# Designing a nanobody against a Rieske (2Fe-2S) protein

The target is a Rieske (2Fe-2S) protein from a Flavobacteriales bacterium.

Target sequence: MGGEGIRWHRTGVTHAGDMQEGVPARVHVAGKAICLVRWKGRVHALLDRCPHQGNSFAGGWCEGEHLVCPAHRKGFNLATGHSRGGGTDRATVIPVQERPDGLYVGLARSGLKIFGMRLW

Starting nanobody, numbered sequentially like the target: QVQLVESGGGLVQAGGSLRLSCTASGRTFSNLVMAWFRQAPGKEREFLATVYVRIGRTYYMDSVKGRFTISRDKGKNTVYLQMDSLKPEDTAVYYCTAVEIGSISKRYWGQGTQVTVSS

Predicted structure:
Amino acid sequence: MGGEGIRWHRTGVTHAGDMQEGVPARVHVAGKAICLVRWKGRVHALLDRCPHQGNSFAGGWCEGEHLVCPAHRKGFNLATGHSRGGGTDRATVIPVQERPDGLYVGLARSGLKIFGMRLW
Amino acid sequence: QVQLVESGGGLVQAGGSLRLSCTASGRTFSNLVMAWFRQAPGKEREFLATVYVRIGRTYYMDSVKGRFTISRDKGKNTVYLQMDSLKPEDTAVYYCTAVEIGSISKRYWGQGTQVTVSS
């Protein structure tokens, strides 16, 4: 079904400029742990689960174009989630918007669909 | 909570050097990621450099890379910013900041220390 709804959720971060450059941080949004990080002037969001063993990205850092998981120092591209070095692990990249009232993340609706229609 | 006190600011001639200090008080120094920002009059706040206190990893913005060095002394709960080859454009209020690893809402700011670079 093309055009599945993205629902935008407030993250609780009201000023992206107050985020420390290259420092991943965990927020909880709609029952999910989300990693937010500001890197080279852009805000990125990923599910806060390193695909290698499920560890949080908190305590990690950014290098080049990658977010580095602290547990085993695995790197994942901030734009695509692809593992550095061509591995098959992939982090889940989440859309982010900087709005006047704060940062939002876009999560795919997981609600019930009937005949291709979202009920809410 | 974390309290941050900057020191070491002042007036210096272009080409000179200055070392800023930031002492953190609290029980979680090793869990902090500390950074320096600056703000010149009429300009937006600018991130400069960061250090992960536990492991010593650093990152620098290109505008200061090679001239500024961030370091930490875990025994003194202190982070330093060594500023060399200072230019008039470096004139600003310099702020020490800290976040606890894993927290967005717990950013701590110092009061700032003025650095003035005369030509």

Every structure and outcome here reflects how a prediction model sees the interface, not a laboratory measurement.

## Step 1

What happens with tyrosine in place of the binder's Ala35 (CDR1) and histidine in place of Tyr59 (CDR2)?

Result: The variant ranks lower, so the start remains the working design. Neither is placed reliably on the target, leaving no contacts to explain the difference.

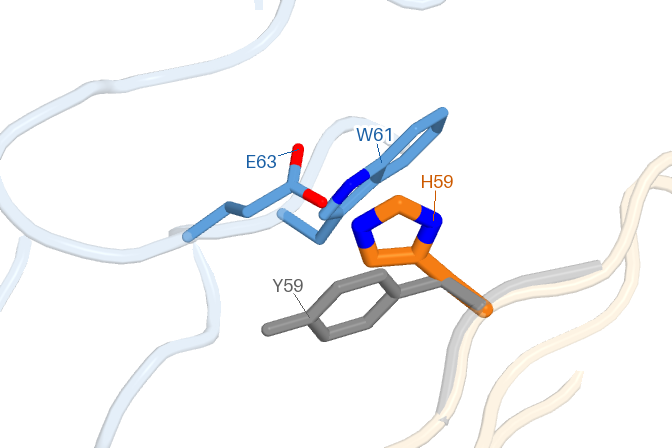
Histidine in place of Tyr59 near target Trp61 and Glu63, with the old binder overlaid on the new pose (old side chain gray, new orange, target blue). These views use one predicted model apiece and draw its polar contacts as dashes; only those that persist from model to model count as bonds in the text.

## Step 2

Does threonine in place of Ile55, in CDR2, make a difference?

Result: It is predicted to be harmless, but brings no gain and is not kept. The binding position stays uncertain with this smaller, more polar side chain.

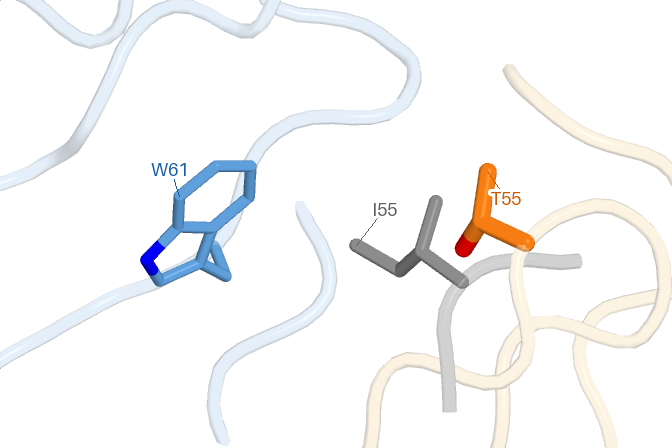
Threonine in place of Ile55, with target Trp61.

## Step 3

How does valine in place of Arg57, also in CDR2, fare?

Result: It underperforms in silico. A long, positive side chain becomes short and nonpolar, but without a dependable pose the cause is unclear.

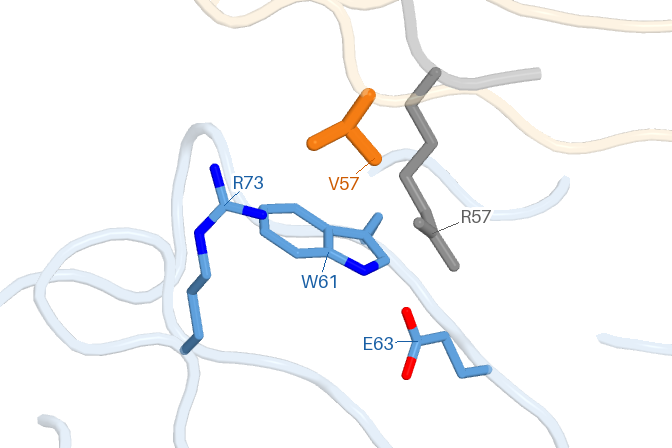
Valine in place of Arg57, with target Trp61, Glu63 and Arg73.

## Step 4

What about arginine in place of Tyr52, in the same loop?

Result: Predicted affinity is lower. Trading the aromatic ring for a positive charge leaves the interface unresolved.

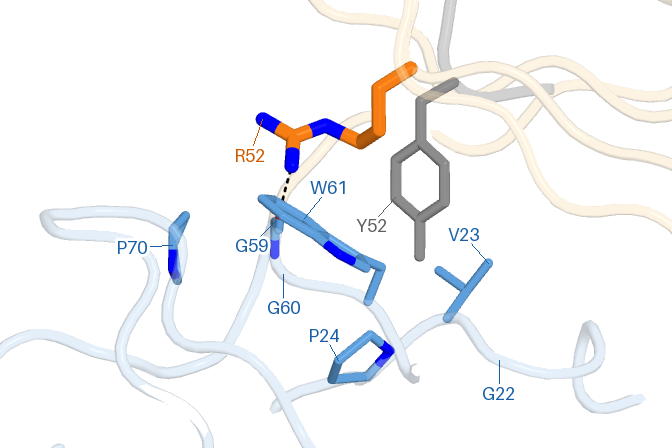
Arginine in place of Tyr52, with target Val23, Gly59 and Gly60.

## Step 5

What follows from tryptophan in place of Val99 and glutamine in place of Gly102, both in CDR3?

Result: The pair is predicted to be harmful. Both add bulk, but there are no trustworthy contacts to interpret.

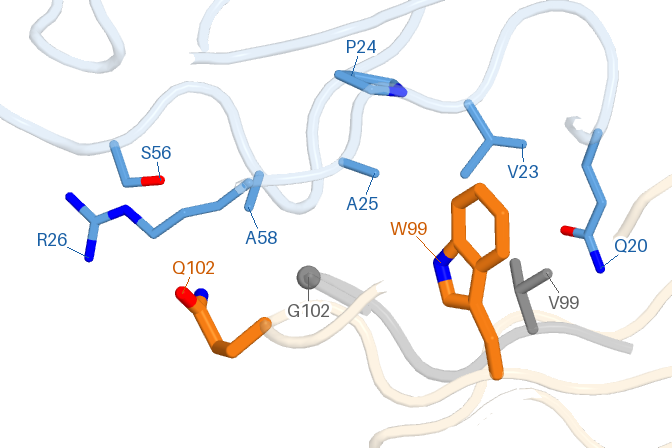
Tryptophan and glutamine in place of Val99 and Gly102, with target Gln20, Val23 and Arg26.

## Step 6

How does the binder respond to glutamine in place of Tyr52 (CDR2) and aspartate in place of Ser103 (CDR3)?

Result: It outperforms the start in silico and becomes the working design. A well-defined pose emerges, with Gln52 against target Gly59 and a hydrogen bond between the backbones of Asp103 and target Arg26. Slender glutamine may fit beside the target's main chain better than the larger tyrosine or arginine, but neither substitution can be credited alone.

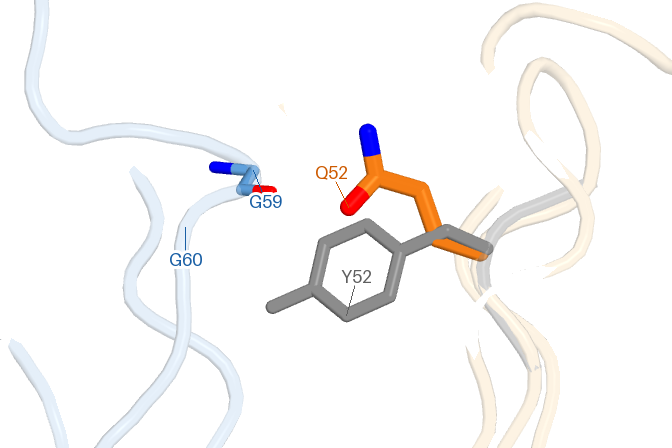
Glutamine in place of Tyr52 near target Gly59 and Gly60, with the old binder overlaid on the new pose.

## Step 7

What does arginine in place of Tyr59 do in CDR2?

Result: Predicted affinity is far lower. The tyrosine rests against target Glu21 and Trp39, and without it the pose becomes uncertain. Although arginine could pair with glutamate, ring packing seems to matter more.

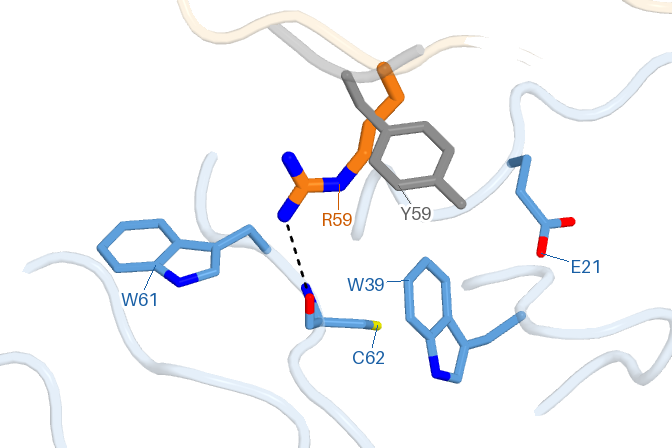
Arginine in place of Tyr59, with target Glu21 and Trp39.

## Step 8

What about histidine in place of Tyr59, with lysine in place of Ser105 in CDR3?

Result: The variant ranks far lower. In the working design, Tyr59 meets target Glu21 and Trp39, and Ser105 lies against target Gly12. The variant has no reliable placement, and either substitution could be responsible.

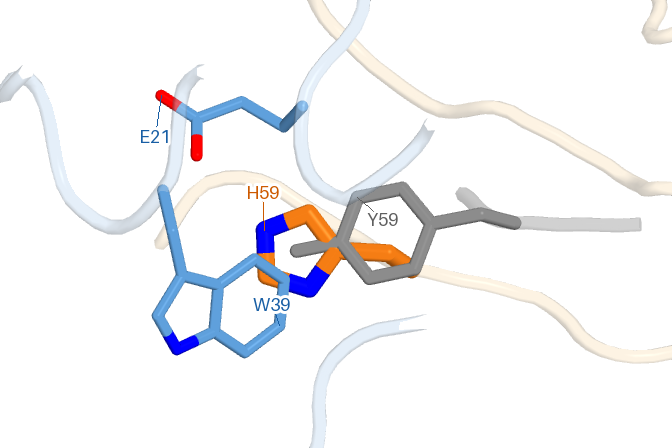
Histidine in place of Tyr59, with target Glu21 and Trp39.

## Step 9

How does histidine in place of Tyr59 fare alone?

Result: It is predicted to be very harmful. The pose is again lost, so this substitution could account for the previous step's drop. Histidine's smaller, more polar ring probably covers target Glu21 and Trp39 less well.

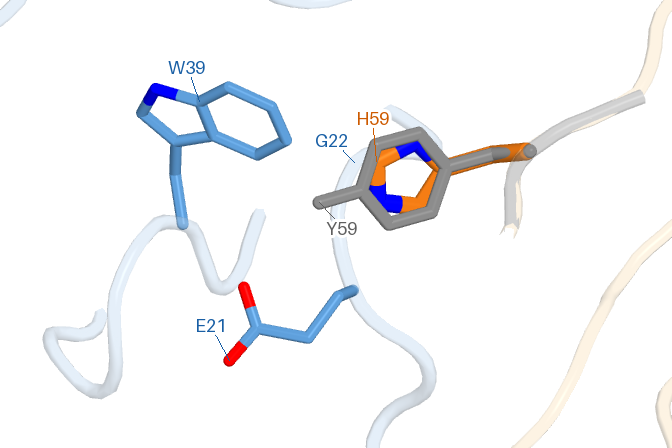
Histidine in place of Tyr59, overlaid on the earlier pose near target Glu21 and Trp39.

## Step 10

What happens in CDR3 with serine in place of Ile104 and aspartate in place of Arg107?

Result: The pair underperforms badly in silico, with no settled pose. Beforehand, Ile104 nestles against target Met19 and Ala25 and pairs backbones with Arg26. Arg107 lies along target Asp18, hydrogen bonding to its backbone and to Gln20. Serine likely sacrifices hydrophobic contact, and aspartate may repel Asp18, though their effects cannot be separated.

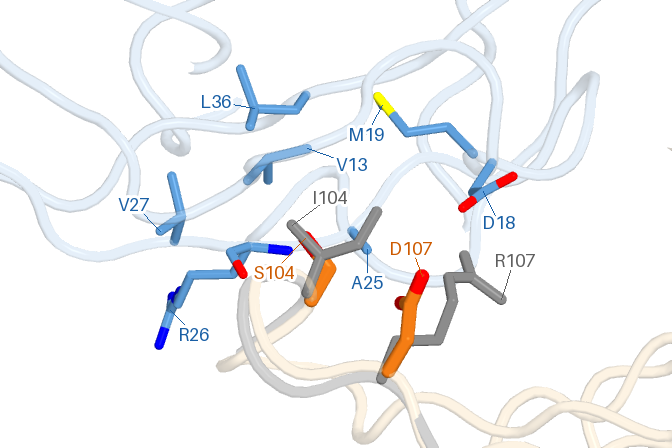
Serine and aspartate in place of Ile104 and Arg107, overlaid on the earlier pose near target Asp18, Met19, Ala25 and Arg26.

## Step 11

What comes of lysine in place of Val33 (CDR1) and phenylalanine in place of Tyr59?

Result: Predicted affinity is much lower, and the placement becomes unreliable. Val33 contacts target Val23, a nonpolar neighbour that may not suit a long, charged lysine. Phenylalanine keeps a ring for target Glu21 and Trp39 but lacks the hydroxyl. Either change could matter.

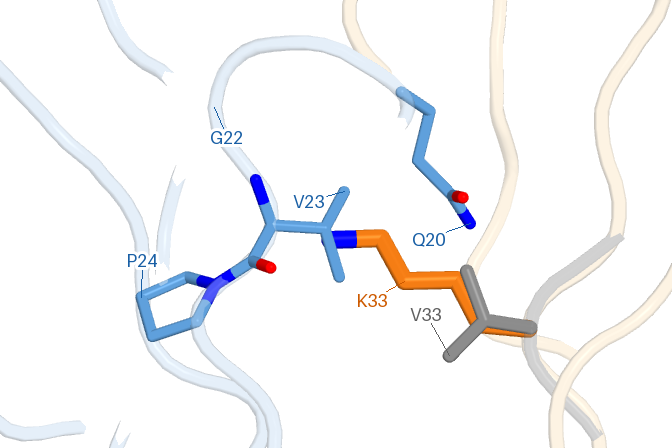
Lysine in place of Val33, overlaid on the earlier pose near target Gln20 and Val23.

## Step 12

What does alanine in place of Val33 do?

Result: The variant ranks far higher and becomes the working design. Ala33 keeps the contact with target Val23 and adds a backbone hydrogen bond to target Gln20. The binder's Thr50 goes from touching Gln20 to hydrogen bonding with it, while Arg107 loses its bond to Gln20 and Ile101 leaves target Gly59. The smaller side chain plausibly lets Gln20 settle between CDR1 and CDR2.

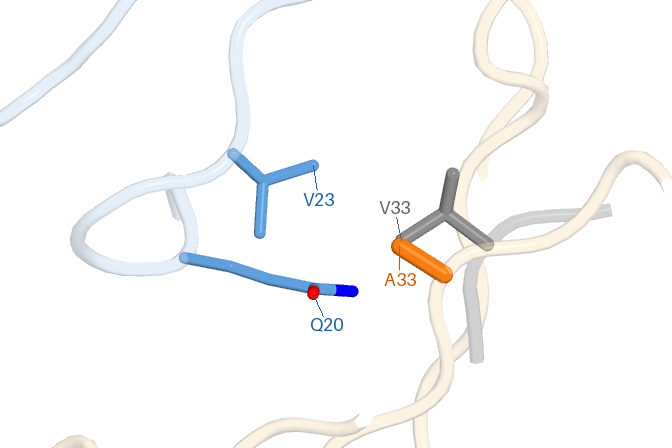
Alanine in place of Val33, with target Gln20 and Val23.

## Step 13

How do valine in place of Thr97 and tyrosine in place of Asp103 fare in CDR3?

Result: Together they rank lower. Position 97 only grazes target Gln20 either way. Asp103 by now just brushes target Arg26, whereas Tyr103 makes a backbone hydrogen bond to it.

Despite some new packing elsewhere, Ile101 loses its backbone bond with target Arg26, and Gln52 and Ile104 part from target Gly59 and Ala25, respectively. These losses may outweigh the gains.

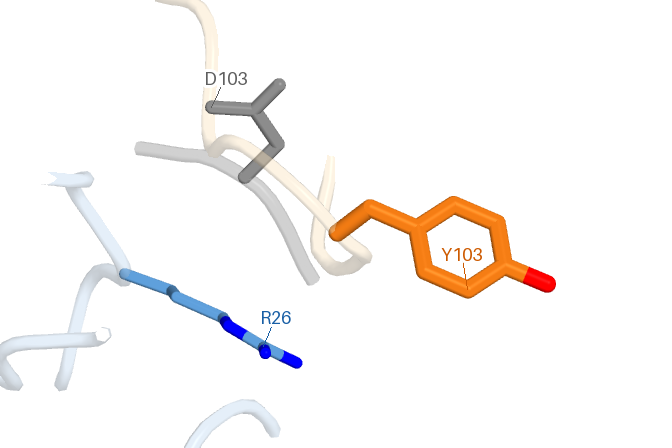
Tyrosine in place of Asp103 near target Arg26, with the old binder overlaid on the new pose.

## Step 14

What about histidine in place of Met34 (CDR1) and isoleucine in place of Thr50 (CDR2)?

Result: The pair is predicted to be strongly harmful, and no clear pose remains. Thr50 touches target Val23 and hydrogen bonds to Gln20, a bond isoleucine's side chain cannot make. Met34 scarcely reaches Gln20, but this position usually faces a nanobody's core, so histidine might disturb the fold.

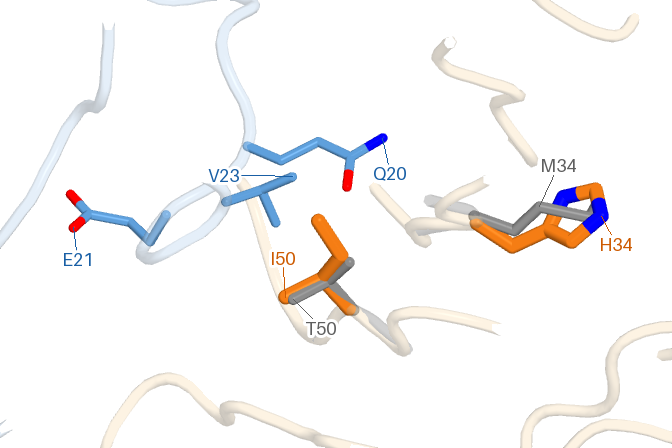
Isoleucine and histidine in place of Thr50 and Met34, overlaid on the earlier pose near target Gln20 and Val23.

## Step 15

What follows from lysine in place of Ala35 (CDR1) and tyrosine in place of Gly102 (CDR3)?

Result: Predicted affinity is far lower. Position 35 still meets target Gln20. Position 102 trades a faint contact with target Arg26 for packing against Ala58, and Ile104 gains packing against Arg26. However, the binder's Phe37, Phe47 and Thr50 lose their packing with target Asp18, Gln20 and Val23, respectively. Added bulk may pry this face away.

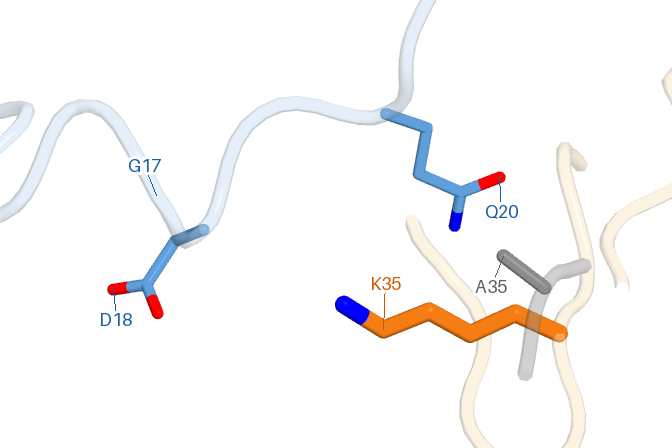
Lysine in place of Ala35, with target Gly17, Asp18 and Gln20.

## Step 16

Does alanine in place of Val99, in CDR3, make a difference?

Result: It ranks about level, and the working design stays. Both residues only skim target Gln20, which may explain the tolerance. Elsewhere, Arg107 gains a hydrogen bond to the backbone of target Thr14, while Ile55 loses touch with target Trp61.

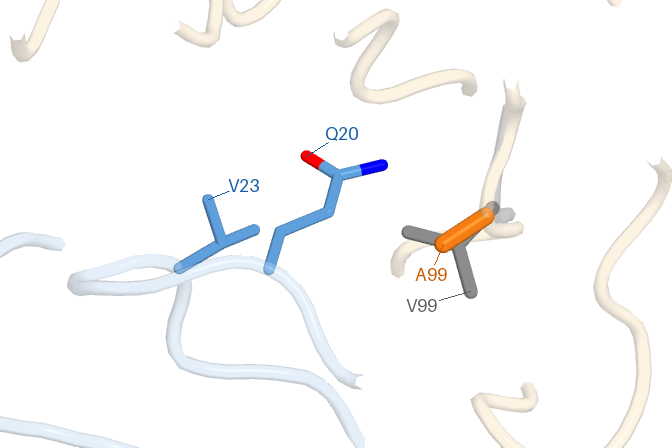
Alanine in place of Val99, with target Gln20 and Val23.

## The final design

The best design comes from step 12. It carries alanine in place of Val33, glutamine in place of Tyr52 and aspartate in place of Ser103, and ranks far higher than the start, with a confidently modelled interface.

Final sequence: QVQLVESGGGLVQAGGSLRLSCTASGRTFSNLAMAWFRQAPGKEREFLATVQVRIGRTYYMDSVKGRFTISRDKGKNTVYLQMDSLKPEDTAVYYCTAVEIGDISKRYWGQGTQVTVSS

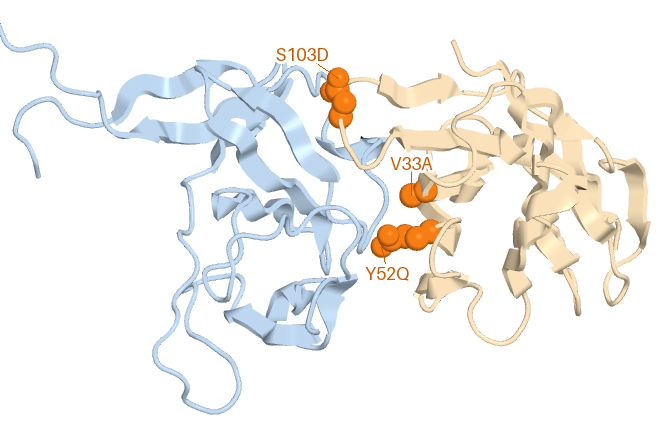
The final complex, with the target pale blue, the binder pale orange and the substituted side chains as orange spheres.

## What this target wants from a binder

Around target Gln20 and Val23, the predictions favor small binder residues: alanine at 33 most clearly, and probably Ala35 and the hydrogen-bonding Thr50. They also favor Tyr59 against target Glu21 and Trp39. Gln52, favored together with Asp103, bonds to the backbone of target Gly60, while Ile55 and Arg57 lie against target Trp61.

In CDR3, Ile101 and Ile104 pair backbones with target Arg26, and Ile104 supplies a hydrophobic side chain for target Ala25, Val27 and Leu36. Target Asp18 forms a salt bridge with the binder's Arg45 and is flanked by Phe37, Arg107 and Trp109.

The predictions disfavor arginine or histidine at binder position 59. Less certainly, since the evidence comes from paired substitutions, they disfavor lysine at 33 or 35, a nonpolar residue at 50, a small polar one at 104 and a negative charge at 107.